# A nanobody on the ricin B-like lectin of Dichomitus squalens

The surface our nanobody covers on this fungal lectin has two parts. One is an exposed strand near the C-terminus, with backbone groups free to form hydrogen bonds. The other is a largely nonpolar patch around a short helix and its neighboring loop.

Target sequence: MTTVASGVYFIKAFAALTVLTLLNGTMVQGDAKRDLTDPSVISQLWVVAQVNGTSLYTIENAQGGTFLDLLGGSNASATPVVGNSQSGSSVQQWSFMPTSANTTYTIVNSATNTVIDLLAGGTADGTAVNGWEYTGPTNTNQVWDLVRVGAAEFTRNK

Starting nanobody: EVQLVESGGGLVQPGGSLRLSCTTSTSWSHVRYVGWYRQAPGKQRELVASIRRSRLKIYADSMKGRFTISRDNARNTVFLEMNNLTTEDTAVYYCNAFVNPGGELDYNYWGQGTQVTVSS

Predicted starting complex, target first:
Amino acid sequence: MTTVASGVYFIKAFAALTVLTLLNGTMVQGDAKRDLTDPSVISQLWVVAQVNGTSLYTIENAQGGTFLDLLGGSNASATPVVGNSQSGSSVQQWSFMPTSANTTYTIVNSATNTVIDLLAGGTADGTAVNGWEYTGPTNTNQVWDLVRVGAAEFTRNK
Amino acid sequence: EVQLVESGGGLVQPGGSLRLSCTTSTSWSHVRYVGWYRQAPGKQRELVASIRRSRLKIYADSMKGRFTISRDNARNTVFLEMNNLTTEDTAVYYCNAFVNPGGELDYNYWGQGTQVTVSS
Repeated sequence: MTTVASGVYFIKAFAALTVLTLLNGTMVQGDAKRDLTDPSVISQLWVVAQVNGTSLYTIENAQGGTFLDLLGGSNASATPVVGNSQSGSSVQQWSFMPTSANTTYTIVNSATNTVIDLLAGGTADGTAVNGWEYTGPTNTNQVWDLVRVGAAEFTRNK
Repeated sequence: EVQLVESGGGLVQPGGSLRLSCTTSTSWSHVRYVGWYRQAPGKQRELVASIRRSRLKIYADSMKGRFTISRDNARNTVFLEMNNLTTEDTAVYYCNAFVNPGGELDYNYWGQGTQVTVSS
């Protein structure tokens, strides 16, 4: 098991160099990484928080507070990754499996054992991001670099 | 037109504390984000701390535990409390705000900067 420090991250595709981006509070896609001074960057910032007493994590979008989820809780390949209201379900819990370089991760859904996949390794804005069957450590479409921005603190109940 | 008014910079001994203030001229409902950035001579501008309308606070890791960002909604003011300052904290500190006055666009405003100098 690996330990990722809780905090705020960009989640960057290792090969494509685009980042997970929440569109309109619901759809997750790959978009070009924005500068921290860009007002739209908040849709590309993810609060990664360890679930207390486990090696699992929630991944909450900073814009609207929705959690990384799989549409319908499906384990089928090509299942859209979405943002959803916090449910406490294992479908909103993820683990980080180190790759061979130990600097990047495959992101595994606790409920389905499928992984976050960037469709065809596309580099264009709007590239689909799906839950997909794990296809091995060399498939860079399933390899993500957690680029730390800092620590998160909320002033409301969690 | 939105104005940012910064205050609180100055000279302080190592281990000392300062509080920076950034006051916006518009209601908090129009301000989506207020951030503090700093720039030391010869270095790139870097994020120190930020706060959003959603009450999410973000701190650069090197400031965690030493700096606290907070807001006073009644005064449209964001504070940066800086404790246990070291010479490495010497920089010009800038307030940055993203404001949506009710349209489709966010407008990006920067303050003029306030100097913080930590020296013995």

All structures and binding effects here come from computation, and none is an experimental observation. Residues are numbered sequentially along each chain, without an antibody scheme.

At the start, the binder's CDR2 runs along the strand, with K57 and Y59 pairing backbone to backbone with target E153 and A151. Binder D61 forms a salt bridge with target R148, and F98 in CDR3 covers target T37, D38 and P39. Each step mutates the template, meaning the best binder so far.

## CDR1 and the nonpolar face of CDR2

We begin with V34->A, at a CDR1 position that has no lasting contact with the target. The mutation is predicted to be advantageous and enters the template. Alanine makes no steady contact either, but binder R55 gains a backbone pairing with target T155. A smaller side chain may let CDR2 settle differently.

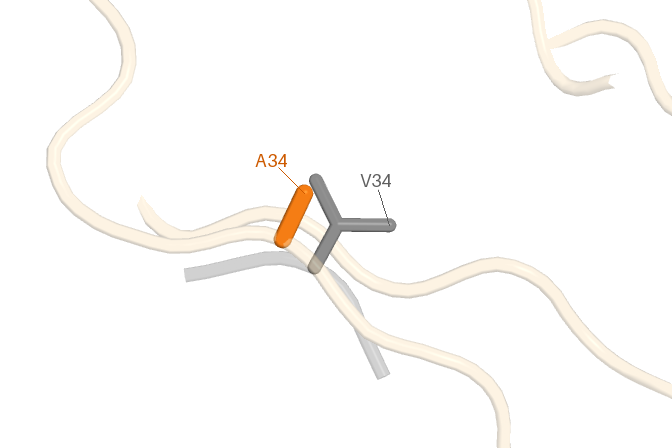
V34->A, with no target residue near enough to draw; close-ups show old side chains in gray, new ones in orange and target residues in blue. Dashes in these pictures mark polar contacts in a single prediction; only those that persist from model to model count as bonds in the text.

Next is I58->L in CDR2, where isoleucine rests against target V8. Predicted binding is weaker, so isoleucine stays. Leucine also touches that valine, and the contacts do not explain the difference.

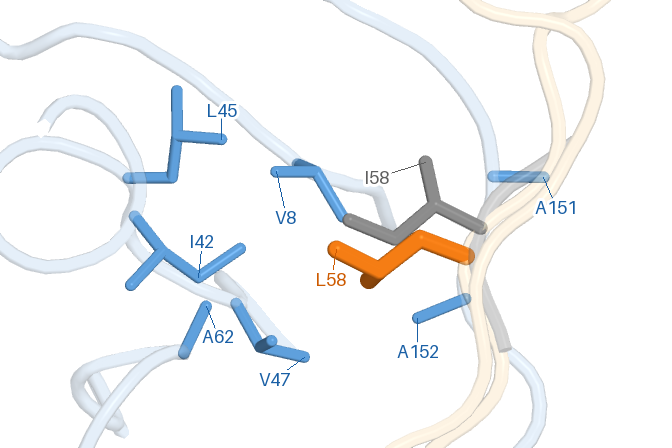
I58->L among target residues including V8, L45 and V47.

R52->Y replaces a CDR2 arginine that leans on target I42. Predicted binding is much stronger, and we carry the tyrosine forward. It reaches both I42 and L45 of the target, while binder S54 picks up target A62 and Q63, and binder I58 meets target G150. An aromatic ring probably suits this greasy patch better than a flexible, charged chain.

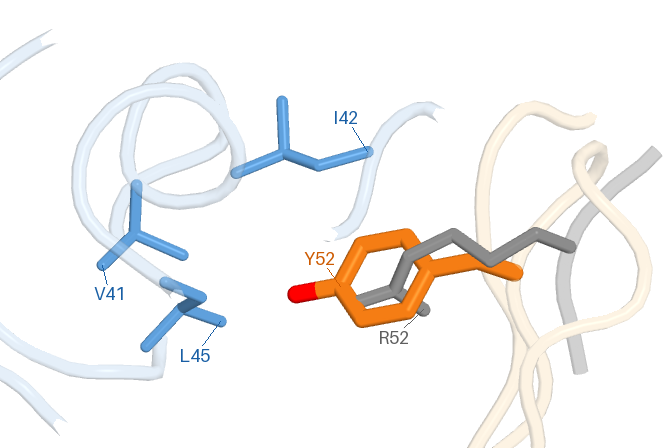
R52->Y beside target V41, I42 and L45.

With L56->F, we change a CDR2 leucine nestled among target V47, A62, A152 and F154. This is predicted to be damaging, and the template keeps leucine. The ring adds target V8 and I42, but binder S54 loses target A62 and Q63, and binder F98 loses target T37. The extra bulk may displace other parts of the interface, so touching more residues need not help.

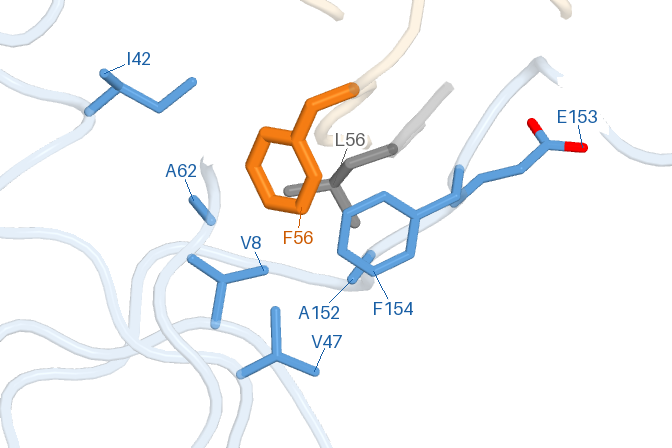
L56->F with target V8, I42, V47, A62, A152 and F154.

## Between the helix and the strand

Y52->D/Y59->F/F98->P alters the ring on target I42 and L45, the tyrosine at target A151 and E153, and the ring over target T37 to P39. The combination is predicted to be severely damaging and is dropped. The binder shifts position. F59 preserves the tyrosine's contacts, but D52 keeps only target I42, and P98 has no stable partner. Losing two rings from the helix patch is a plausible cause, though we cannot apportion the blame.

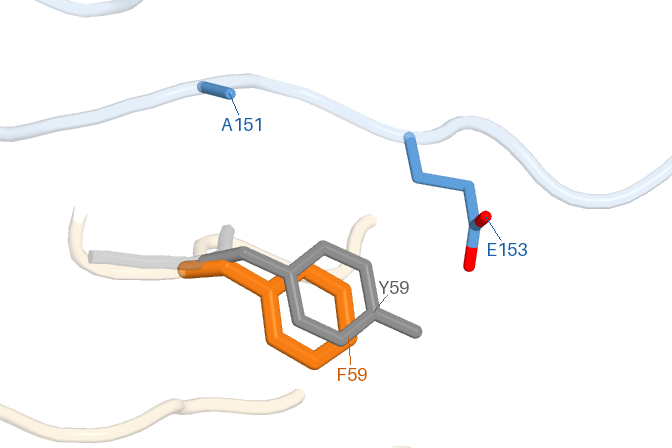
Y59->F next to target A151 and E153.

Y52->F/R55->Q/F98->L revisits those two rings, along with the CDR2 arginine paired with target T155. Predicted binding is far weaker, leaving the template unchanged. F52 trades target L45 for A62, and L98 holds only target P39. Q55 hydrogen-bonds to target T155 but loses the backbone pairing. Any of these losses could contribute.

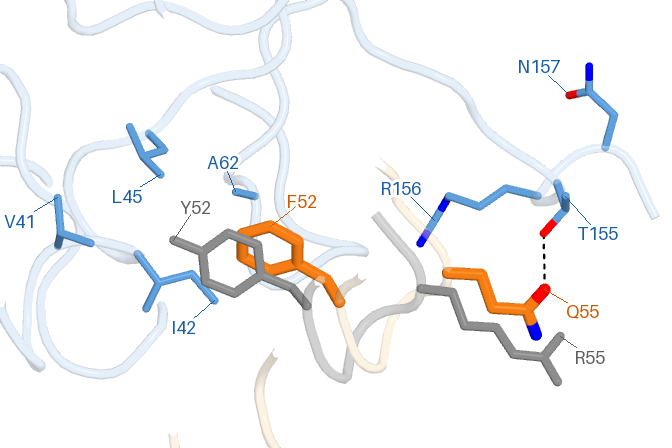
R55->Q and Y52->F with target residues including I42, L45, A62 and T155.

Now take R53->F/S54->D/V99->L. Neither R53 in CDR2 nor V99 in CDR3 engages the target steadily, while S54 touches target Q63 and hydrogen-bonds to the backbone of target A62. The set is predicted to be advantageous, and all three join the template. F53 lies against target I42 and Q63, the D54 backbone bonds to target T155, and L99 finds no steady partner. Binder R32 now reaches target I42, and binder R55 gains a salt bridge to target E60. The new ring and charge pair may both help, but this step isolates neither.

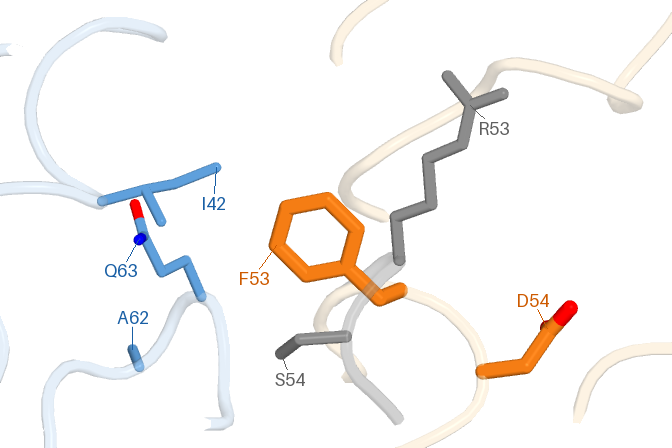
S54->D and R53->F near target I42, A62 and Q63, with the old binder laid onto the new pose.

R55->M changes the arginine that bridges to target E60, touches target F154 and bonds through its backbone to target T155. Predicted binding becomes much weaker, so arginine remains. Methionine preserves the backbone pairing and touches target Q63, but gives up target E60 and F154. Being long but uncharged, it points to the salt bridge as a likely reason.

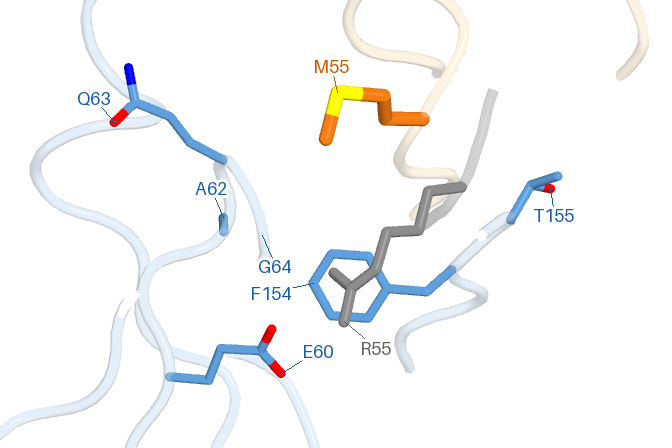
R55->M with target E60, Q63, F154 and T155.

## Around the target helix

In CDR3, F98->R replaces a ring that now spans target T37, D38, P39 and I42. The mutation is predicted to be highly damaging and is set aside. Arginine keeps target T37 and P39 and even hydrogen-bonds to the threonine's backbone, but loses target D38 and I42. A new polar bond apparently cannot replace a broad nonpolar face.

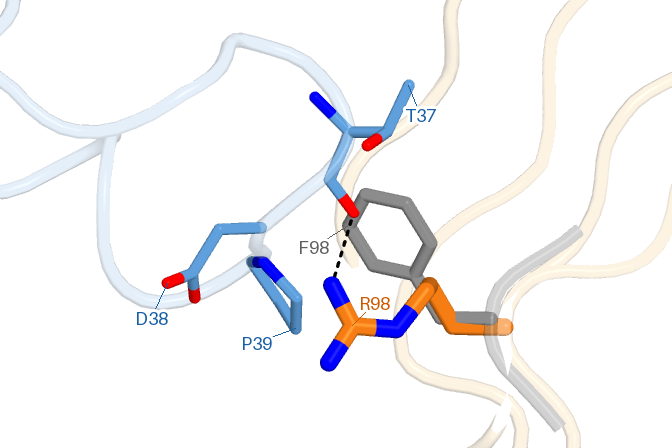
F98->R at target T37, D38 and P39, with the old binder laid onto the new pose.

F98->Y adds just a hydroxyl to the same ring on the same patch. Again predicted binding is far weaker, and phenylalanine stays. Tyrosine retains only target P39, while binder R32, Y52 and F53 lose target I42, L45 and Q63, respectively. Perhaps the hydroxyl cannot be accommodated without moving the ring and its neighbors.

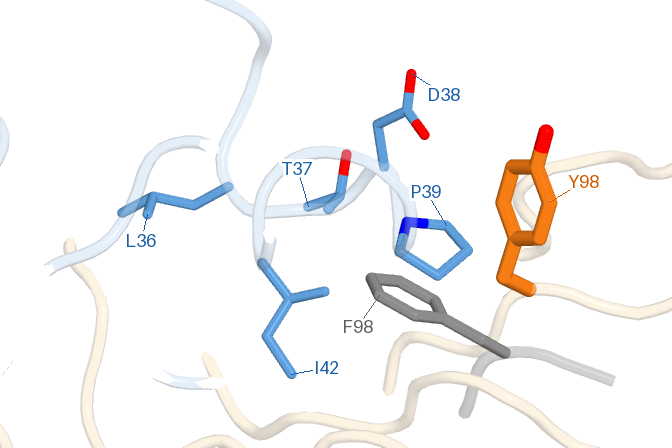
F98->Y beside target L36, T37, D38, P39 and I42.

R32->Y/F53->I/K57->H changes the CDR1 arginine on target I42, the ring on target I42 and Q63, and the lysine along target E153 and T155. Together they are predicted to be very damaging, and none is kept. Y32 only grazes target P39, and I53 has no lasting contact. H57 maintains the backbone pairing, so reduced coverage of target I42 seems the likelier explanation.

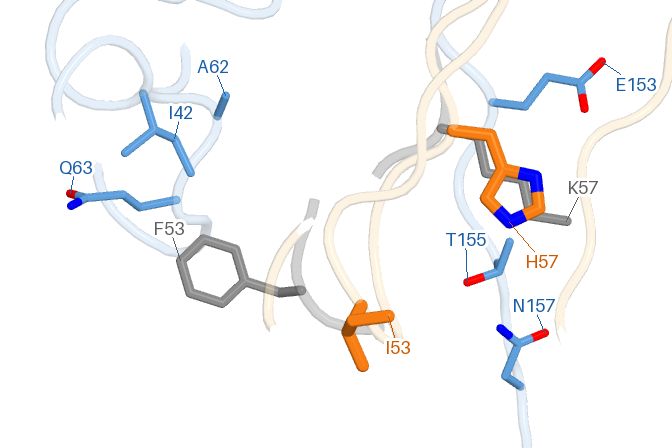
K57->H and F53->I with target I42, Q63, E153 and T155.

In R32->L/I58->L/F98->Y, the old residues touch target I42, the target's V8, V149 and G150, and the helix patch, respectively. Predicted binding is weaker, and the template stands. L32 moves to target P39, L58 keeps the same partners, and Y98 again holds only target P39. The penalty is smaller than for F98->Y alone, which suggests that these effects depend on their context.

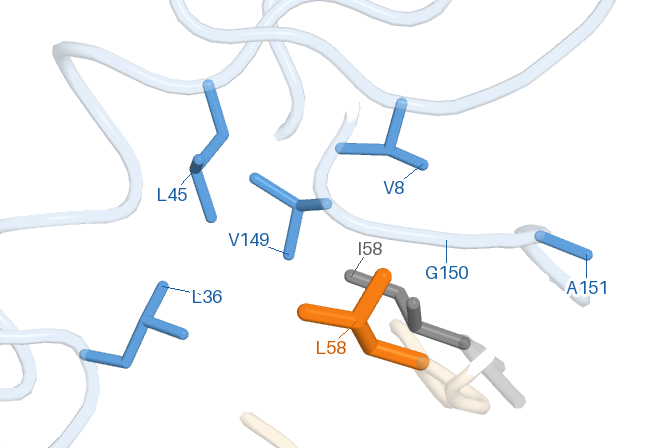
I58->L with target residues including V8, V149 and G150.

F53->V changes only the CDR2 ring lying on target I42 and Q63. It is predicted to be damaging, so we retain phenylalanine. Valine, like isoleucine before it, makes no steady contact. These shorter, branched side chains probably lack the reach this position needs.

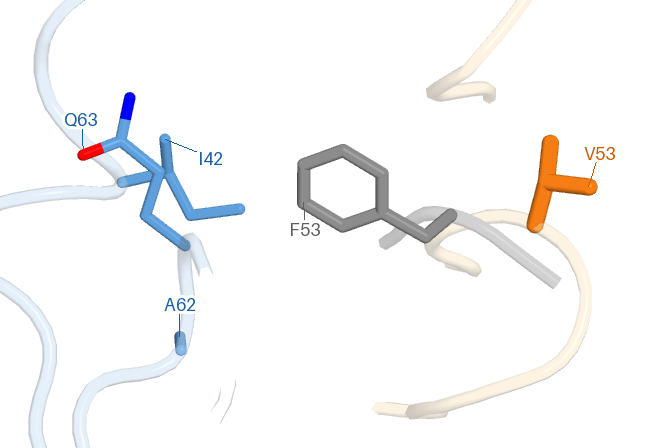
F53->V near target I42, A62 and Q63.

## The CDR3 edge and the CDR2 center

D106->W replaces a CDR3 aspartate that touches target P39. The result is weaker predicted binding, and aspartate stays. Despite its size, tryptophan finds no stable partner, and binder R32, Y52 and F53 each lose a contact. The bulky ring may disturb how the binder sits.

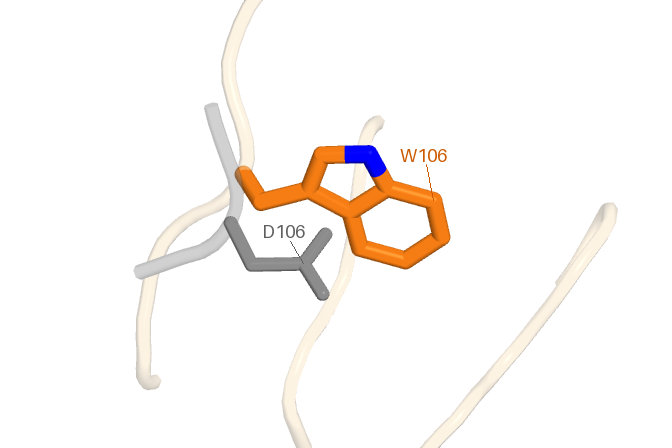
D106->W, with the old binder laid onto the new pose and no target residue near enough to draw.

L56->V shortens the side chain seated among target V47, A62, A152 and F154. Predicted binding is much weaker, and leucine is retained. Valine keeps only F154 of those target residues and picks up target I42. Taken with the phenylalanine result, this suggests a pocket that valine underfills and a ring crowds.

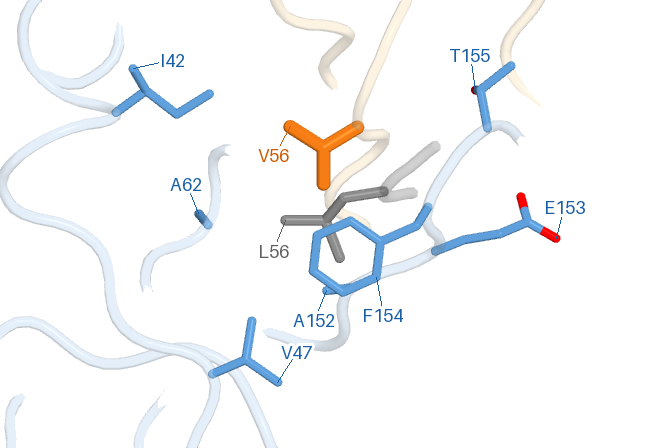
L56->V among target I42, V47, A62, A152 and F154.

## The whole interface

The best design carries V34->A/R52->Y/R53->F/S54->D/V99->L, and its predicted binding is much stronger than that of the starting nanobody.

Final sequence: EVQLVESGGGLVQPGGSLRLSCTTSTSWSHVRYAGWYRQAPGKQRELVASIYFDRLKIYADSMKGRFTISRDNARNTVFLEMNNLTTEDTAVYYCNAFLNPGGELDYNYWGQGTQVTVSS

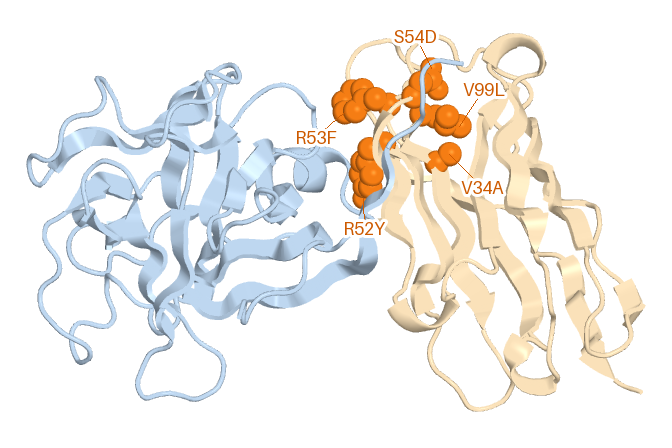
The final complex, with the target in pale blue, the binder in pale orange and side chains that differ from the start as orange spheres.

So what does this target want? Along its strand, the predictions favor backbone pairing through binder positions 55, 57 and 59, with leucine at 56 and isoleucine at 58 supplying the nonpolar fit. Charge pairs flank that stretch: binder R55 with target E60, and binder D61, never varied here, with target R148.

Around the helix, the predictions favor aromatic rings on the binder: tyrosine at 52 and phenylalanine at 53 and 98, all meeting target I42. Away from the contact surface, they prefer alanine to valine at binder position 34. In the binder, they argue against removing the charge at 55, resizing 56, shortening 53, adding polarity at 98 or placing a bulky ring at 106.